# Side-chain changes in a nanobody designed against an archaeal AIR carboxylase family protein

A helical phenylalanine is the most distinctive residue of the site examined here, on an AIR carboxylase family protein from a Euryarchaeota archaeon. The binder was a 112-residue nanobody. All structures were predicted, and every statement about binding rests on computed assessments of their interfaces, not on measurements.

Target sequence: MDEILKNLLIVEPNIAAKTVVLRRQGYKINSHGTIGVIAAGTADISVAEEAAVAAEVMGCKVIKGYDVGVAGIHRLFSPLSHMVEAGVSAIVVAAGMDGALPSVVSGLVDVPIIGVPTSIGYGFGKDGIGAGVFAAMIVKKR

Starting nanobody: EVQLVESGGGLVQAGGSLRLSCVASGISVSKAALAWYRQPPGNERDWVATIIRNMAIYADSVKGRFTVSRDNAKNTLYLQMNSLEPEDTATYYCWDWRRVIWGQGTLVTVSS

A model of the two together, with the target as the first chain:
Amino acid sequence: MDEILKNLLIVEPNIAAKTVVLRRQGYKINSHGTIGVIAAGTADISVAEEAAVAAEVMGCKVIKGYDVGVAGIHRLFSPLSHMVEAGVSAIVVAAGMDGALPSVVSGLVDVPIIGVPTSIGYGFGKDGIGAGVFAAMIVKKR
Amino acid sequence: EVQLVESGGGLVQAGGSLRLSCVASGISVSKAALAWYRQPPGNERDWVATIIRNMAIYADSVKGRFTVSRDNAKNTLYLQMNSLEPEDTATYYCWDWRRVIWGQGTLVTVSS
């Protein structure tokens, strides 16, 4: 039985996101465009990876910009320009409650910005999956 | 149609200064979110500075030596580069964040 399931399913763990994706072999995810995912610091990467996994499962390509830092905002501008050049349709920003990074990004670009506050430590402040799904739905709606 | 045209590049000795210009058409420099990037020979394009509204933000490598400014009457963005070093040798590009447009670039060469 376990050998049959292994032949029918693709199992994709993501340690940083703490997720496992299960798909049938031969299942094709329709491509729906591209989103950007930004993590302010290393503590935000797990939330950003959740959003990336969710968007990928929904059929989006994801361009990642991790460790862009609020205190070191200069690390933002190179990955952000790559996202904009690639034509992303939405950007997820995982950052702490200081709030500066989503505001800076929203002032620079015209696409929807989905902020995921990560410094609260519980509740809805860690919903990277939901942010990734929402970003993918924006892409599909276009 | 939006266009960005850079000028003012050239050869300069280390420790010298240059001012680059980026003349915009089809947009208002006063309202735009603009940036300077540079591409050193054989390397990727690096961020130099961003200007939005009344705020200018600089890469650590140029902070204190480079200054961005706008001349709204000439619809021009400037990059004043002082205390130039050989590591500043690059093609410099003007970038519009919202229009997603690069200029053609202007070459700056800093010799020892």

Numbering runs sequentially along each chain, without an antibody scheme. The target's phenylalanine, F77, shared a helical stretch with L80, S81, V84 and E85. The site also included helical G107 and L108 and the loop residues I73, H74, V109 and D110.

At the start, the nanobody's framework residues Y37 and W47, its CDR2 residues T50 and I57, and its CDR3 residue W97 surrounded target F77. Nanobody W95, V100 and W102 met the V84–E85 end of that helix, while R98 paired with target D110. Each variant was made from the running best and compared with it.

## 1. I52→N

Predicted affinity increased with I52→N in CDR2, and this variant became the running best. The isoleucine had rested against target G107, whereas asparagine hydrogen-bonded to that residue's backbone and packed on target L108. Glycine leaves its backbone accessible, so an amide probably made better use of this spot than a hydrocarbon.

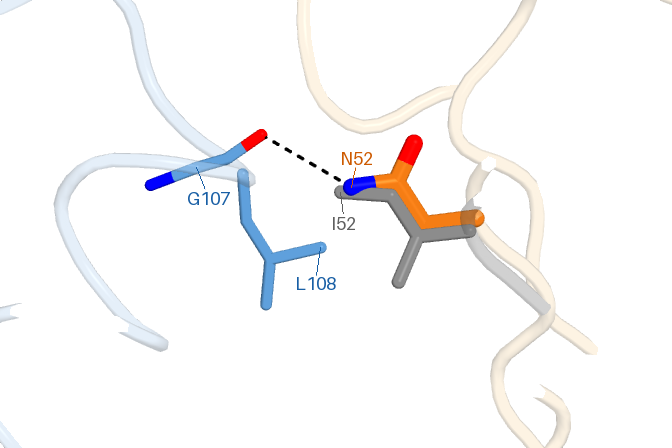
I52→N beside target G107 and L108, with the old side chain gray, the new one orange and target residues blue. In every panel, a dashed line is a polar contact in that particular model; the discussion ignores those that don't recur across predictions.

## 2. I57→V/R99→K

The pair I57→V/R99→K scored above the running best and was carried forward. In CDR2, the shorter valine kept its contact with target I73 but no longer reached F77. Neither arginine nor lysine at CDR3 position 99 touched the target consistently. The contacts did not explain the gain, and neither change was tested alone.

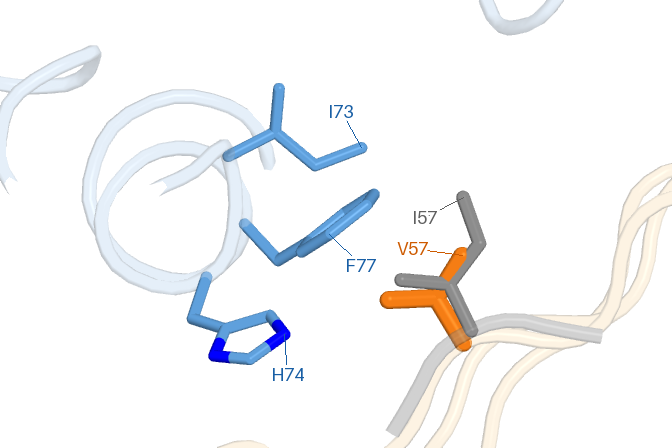
I57→V near target I73, H74 and F77.

## 3. R98→N/V100→L

With R98→N/V100→L in CDR3, predicted affinity decreased sharply. In the running best, R98 formed a salt bridge with target D110 and hydrogen-bonded to the G107 backbone, while V100 packed on target V84. The variant could not be placed reliably. Asparagine lacks arginine's reach and charge, a plausible cause, although the larger leucine may have contributed.

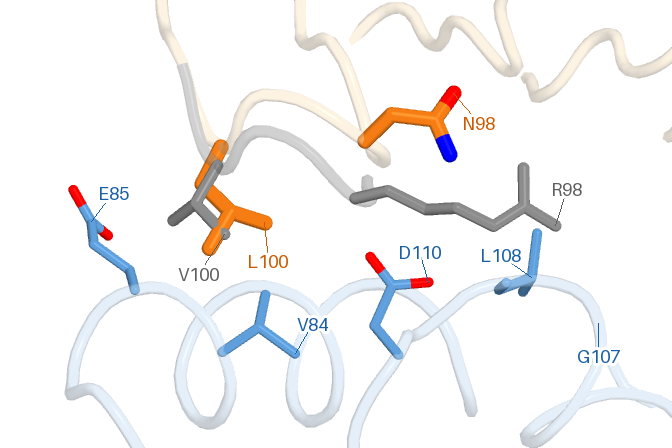
R98→N/V100→L with target V84, E85, G107 and D110.

## 4. V57→I/R98→G/V100→I

The combination V57→I/R98→G/V100→I scored far below the running best, and no dependable binding arrangement emerged. The valines, which had touched target I73 and V84 respectively, each gained only a carbon. Glycine removed the entire side chain that had paired with target D110, making it the likeliest, though unproven, cause.

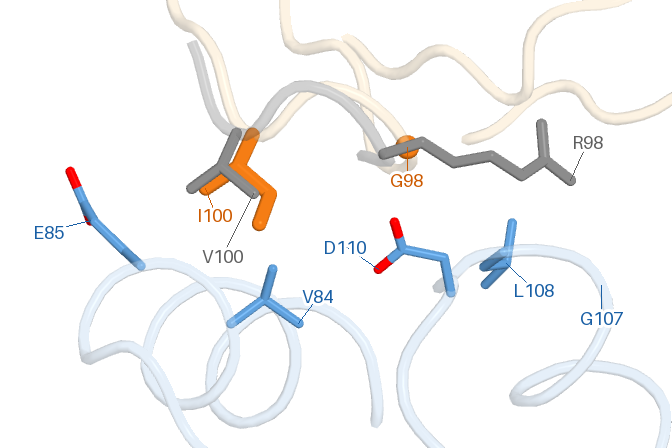
R98→G and V100→I with target V84, G107 and D110.

## 5. N52→Q/W97→V

Predicted affinity was much lower for N52→Q/W97→V, whose position on the target was uncertain. W97 had covered target F77, L80, S81 and L108, a largely hydrophobic patch probably too broad for valine. Glutamine also lengthened the side chain that had bonded to the target's G107 backbone, so either change could have mattered.

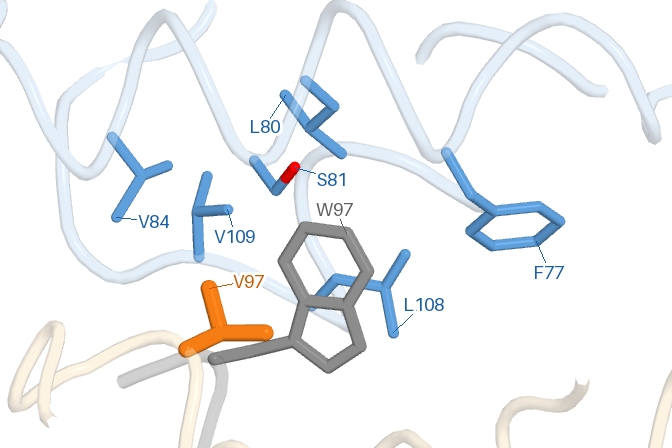
W97→V, laid onto the earlier design's pose, near target F77, L80, S81 and L108.

## 6. A33→L/R98→K

A large decrease in predicted affinity followed A33→L/R98→K. Lysine retained arginine's interactions with target G107 and D110, and leucine at CDR1 position 33 touched target L108 as alanine had. However, nanobody N52 lost its hold on both G107 and L108, which a new bond from the nanobody's W47 backbone to target S78 did not offset. The bulkier leucine may have crowded N52 out.

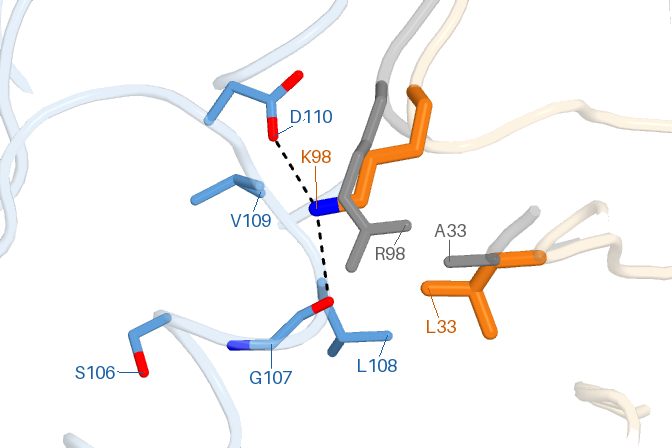
A33→L/R98→K beside target G107, L108 and D110.

## 7. T50→I/V100→L

The variant T50→I/V100→L scored well below the running best, by a wide margin. Position 50 still packed on target F77, and position 100 on target V84. Nanobody D46 and W47 even gained hydrogen bonds, to target S78 and the H74 backbone respectively. These contacts did not account for the loss, though the larger side chains may have shifted the fit.

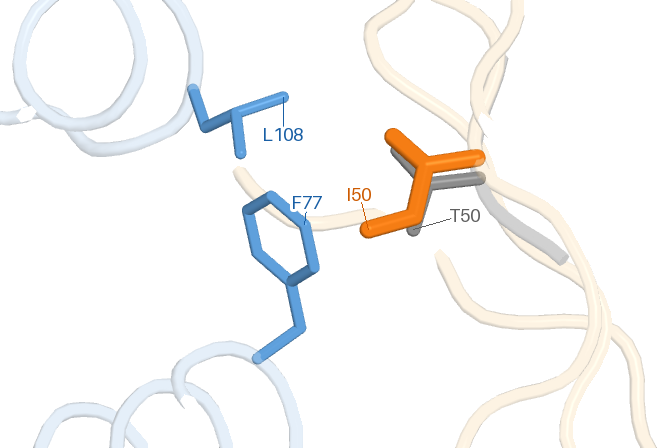
T50→I next to target F77 and L108.

## 8. S28→L/A56→I/W97→F

Predicted affinity was higher with S28→L/A56→I/W97→F, and all three changes entered the running best. Positions 28 in CDR1 and 56 in CDR2 had no lasting target contact before or after. Phenylalanine covered the same target residues as tryptophan: F77, L80, S81 and L108. Meanwhile, nanobody V57 reached target F77, and R98 packed on target V109. The smaller ring may have let the surfaces settle closer, but its contribution was not isolated.

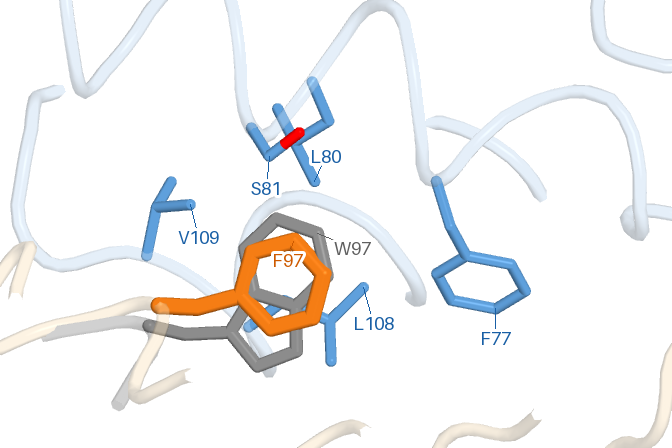
W97→F among target F77, L80, S81 and L108.

## 9. T50→G

On its own, T50→G decreased predicted affinity greatly. Threonine had packed against target F77, and glycine made no persistent contact. Nanobody M55 picked up target L108 without making good the loss. Removing the side chain probably left a gap beside the target's ring and may also have loosened the nanobody's backbone.

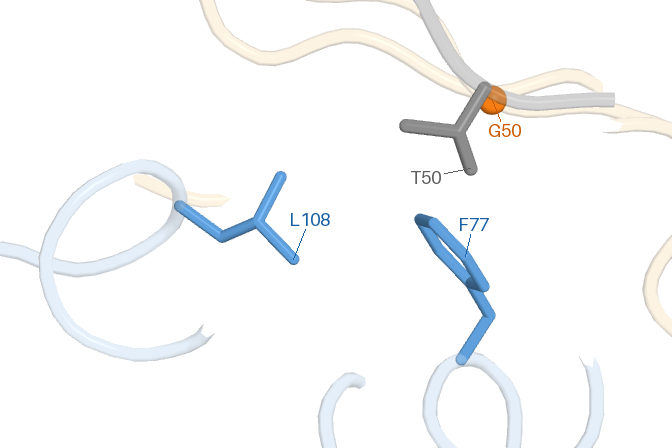
T50→G near target F77 and L108.

## 10. N52→H/W95→Y/F97→N

The triple change N52→H/W95→Y/F97→N scored far below the running best and yielded no credible complex. It altered the nanobody's partner for target G107, the ring lying on target S81 and V84, and the ring covering target F77, L80 and L108. A small polar asparagine seemed especially ill suited to that last patch, but the effects could not be separated.

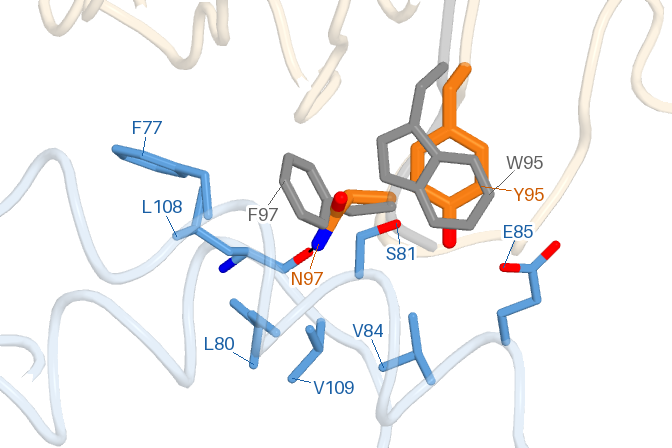
W95→Y and F97→N facing target F77, L80, S81, V84 and L108.

## 11. A33→S/N52→H

For A33→S/N52→H, predicted affinity was lower. Serine added a hydrogen bond to the target's L108 backbone, and histidine preserved the bond to G107 while packing on both residues. Nanobody F97, however, lost contact with L108. The added polar bond may have come at the expense of more valuable hydrophobic packing.

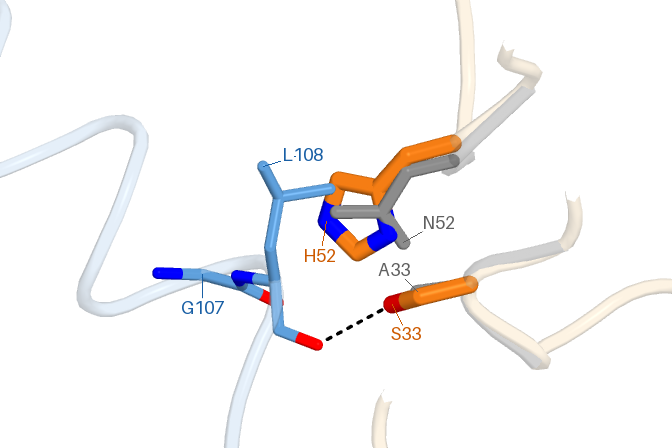
A33→S/N52→H against target G107 and L108.

## 12. W95→S/F97→Y/R98→M

Predicted affinity decreased steeply with W95→S/F97→Y/R98→M, and the model found no convincing placement. Serine removed the ring that had lain on target S81 and V84, tyrosine added a hydroxyl at the hydrophobic patch, and methionine could not form a salt bridge with target D110. Any of these CDR3 changes could have been costly.

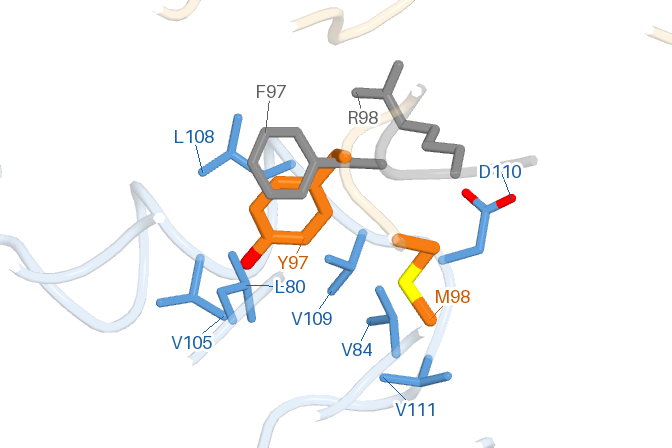
F97→Y and R98→M, laid onto the earlier design's pose, near target L80, L108, V109 and D110.

## 13. F97→N/R98→F

The variant F97→N/R98→F scored far below the running best, with no trustworthy orientation on the target. It put a polar group where a ring had covered target F77 and L108, and a ring where a positive charge had met target D110. Both positions thus appeared mismatched to their surroundings.

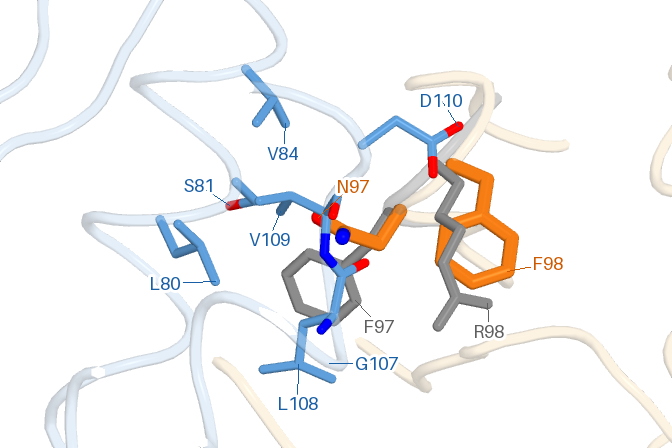
F97→N/R98→F, laid onto the earlier design's pose, with target L80, L108 and D110.

## 14. W95→F/F97→W/V100→I

Predicted affinity decreased with W95→F/F97→W/V100→I. Phenylalanine at 95 only grazed target S81 and V84, where tryptophan had packed. Positions 97 and 100 kept their partners, but nanobody R98 lost the contact with target V109 that had appeared alongside F97. The interface seemed to prefer the larger ring at 95 and the smaller at 97, although isoleucine's effect remained unknown.

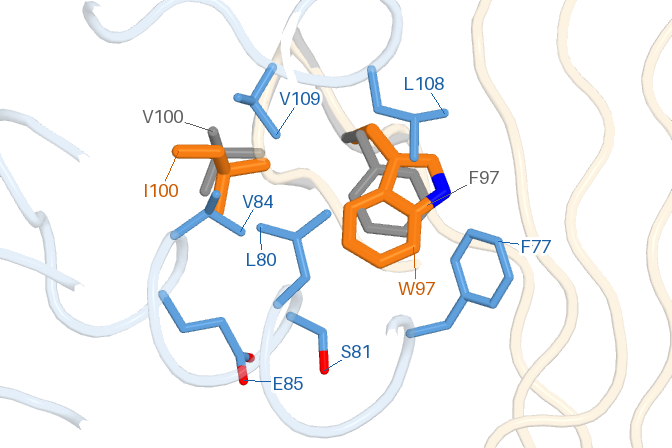
F97→W and V100→I, with the old binder laid onto the new pose, near target F77, V84, E85 and L108.

## 15. F97→Y/R98→E

Much lower predicted affinity accompanied F97→Y/R98→E, and the binding geometry was unresolved. Glutamate reversed the charge that had paired with target D110, presumably replacing attraction with repulsion. Whether the patch around target F77 and L80 could accept tyrosine remained open, since position 98 had changed in both variants containing it.

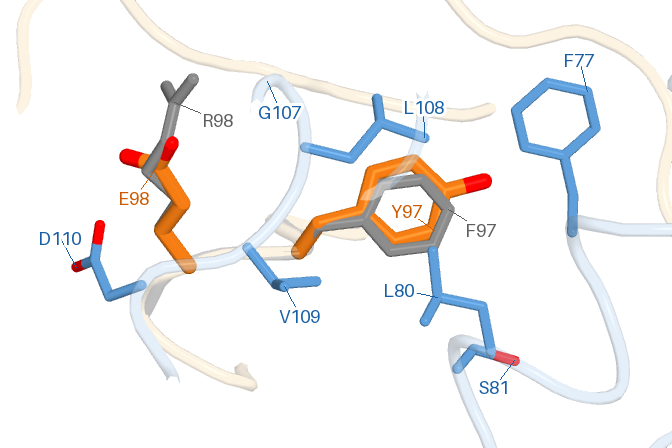
F97→Y/R98→E, laid onto the earlier design's pose, with target F77, L80, L108 and D110.

## 16. F97→E

Alone, F97→E scored far below the running best. Phenylalanine's packing on target F77, L80, S81 and L108 gave way to a complex too uncertain to interpret. Burying a carboxylate among hydrophobic residues would strip away its water with little compensation, which, together with the lost ring, probably explained the result.

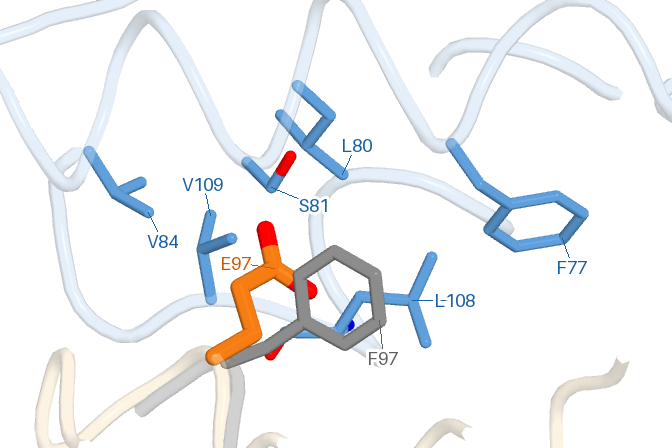
F97→E, laid onto the earlier design's pose, among target F77, L80, S81 and L108.

## 17. R98→H

Predicted affinity was lower after R98→H. Histidine kept the hydrogen bond to the target's G107 backbone and the packing on V109 and D110, and also touched L108. The salt bridge with D110, however, became an ordinary hydrogen bond. Because histidine is mostly neutral, this isolated change suggested that the positive charge itself was useful.

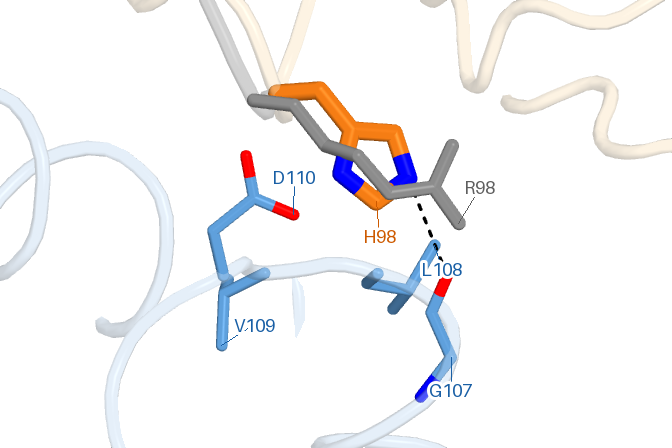
R98→H beside target G107, L108, V109 and D110.

## 18. T50→I/F97→M/R98→S

With T50→I/F97→M/R98→S, predicted affinity decreased drastically, and no reliable complex was obtained. Isoleucine enlarged a neighbor of target F77, flexible methionine replaced the ring on the hydrophobic patch, and serine offered target D110 no charge. The loss could not be assigned to a single change.

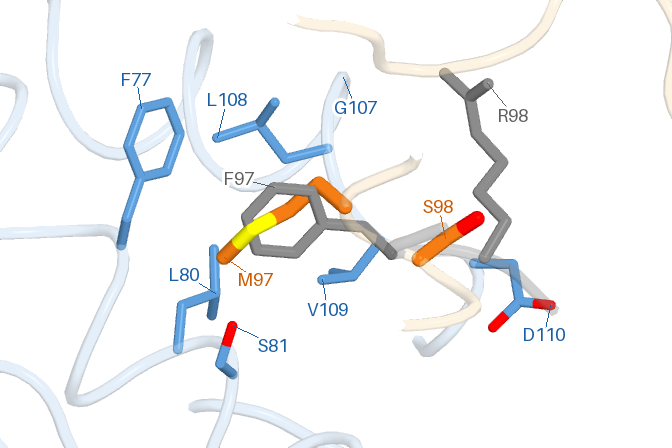
F97→M and R98→S with target F77, L80, L108 and D110.

## What the target wants from a binder

The best design overall was variant 8, carrying S28→L/I52→N/A56→I/I57→V/W97→F/R99→K. Its predicted affinity was far higher than that of the starting nanobody, and its interface was modelled with moderate confidence.

Final nanobody: EVQLVESGGGLVQAGGSLRLSCVASGILVSKAALAWYRQPPGNERDWVATINRNMIVYADSVKGRFTVSRDNAKNTLYLQMNSLEPEDTATYYCWDFRKVIWGQGTLVTVSS

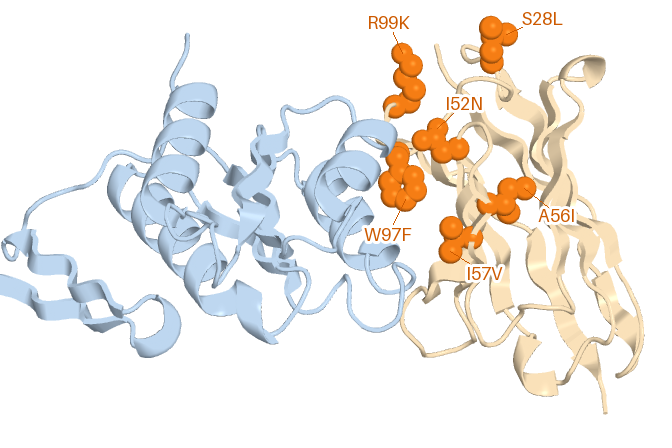
The final complex, with the target pale blue, the binder pale orange and side chains that differ from the start as orange spheres.

The predictions favored an aromatic ring at nanobody position 97, with phenylalanine in the best design, over target F77, L80, S81 and L108. They favored arginine at 98 for target D110 and asparagine at 52 for the target's G107 backbone. Threonine at 50 suited target F77, and the large ring of W95 appeared to suit S81 and V84.

Compact side chains completed the nanobody's side: A33 on target L108, V57 on I73 and F77, and V100 on V84 and E85. In the framework, Y37 hydrogen-bonded to the target's F77 backbone and S81, W47 packed on H74 and F77, and W102 bonded to E85, though none of these was varied.

The clearest things to avoid, judging by single changes, were an acid at 97, glycine at 50 and histidine in place of the charged arginine at 98. Combined changes also argued, less directly, against small or polar residues at 97 and extra bulk at 33, 50 or 100. Added hydrogen bonds did not guarantee higher predicted affinity, particularly when existing packing was lost.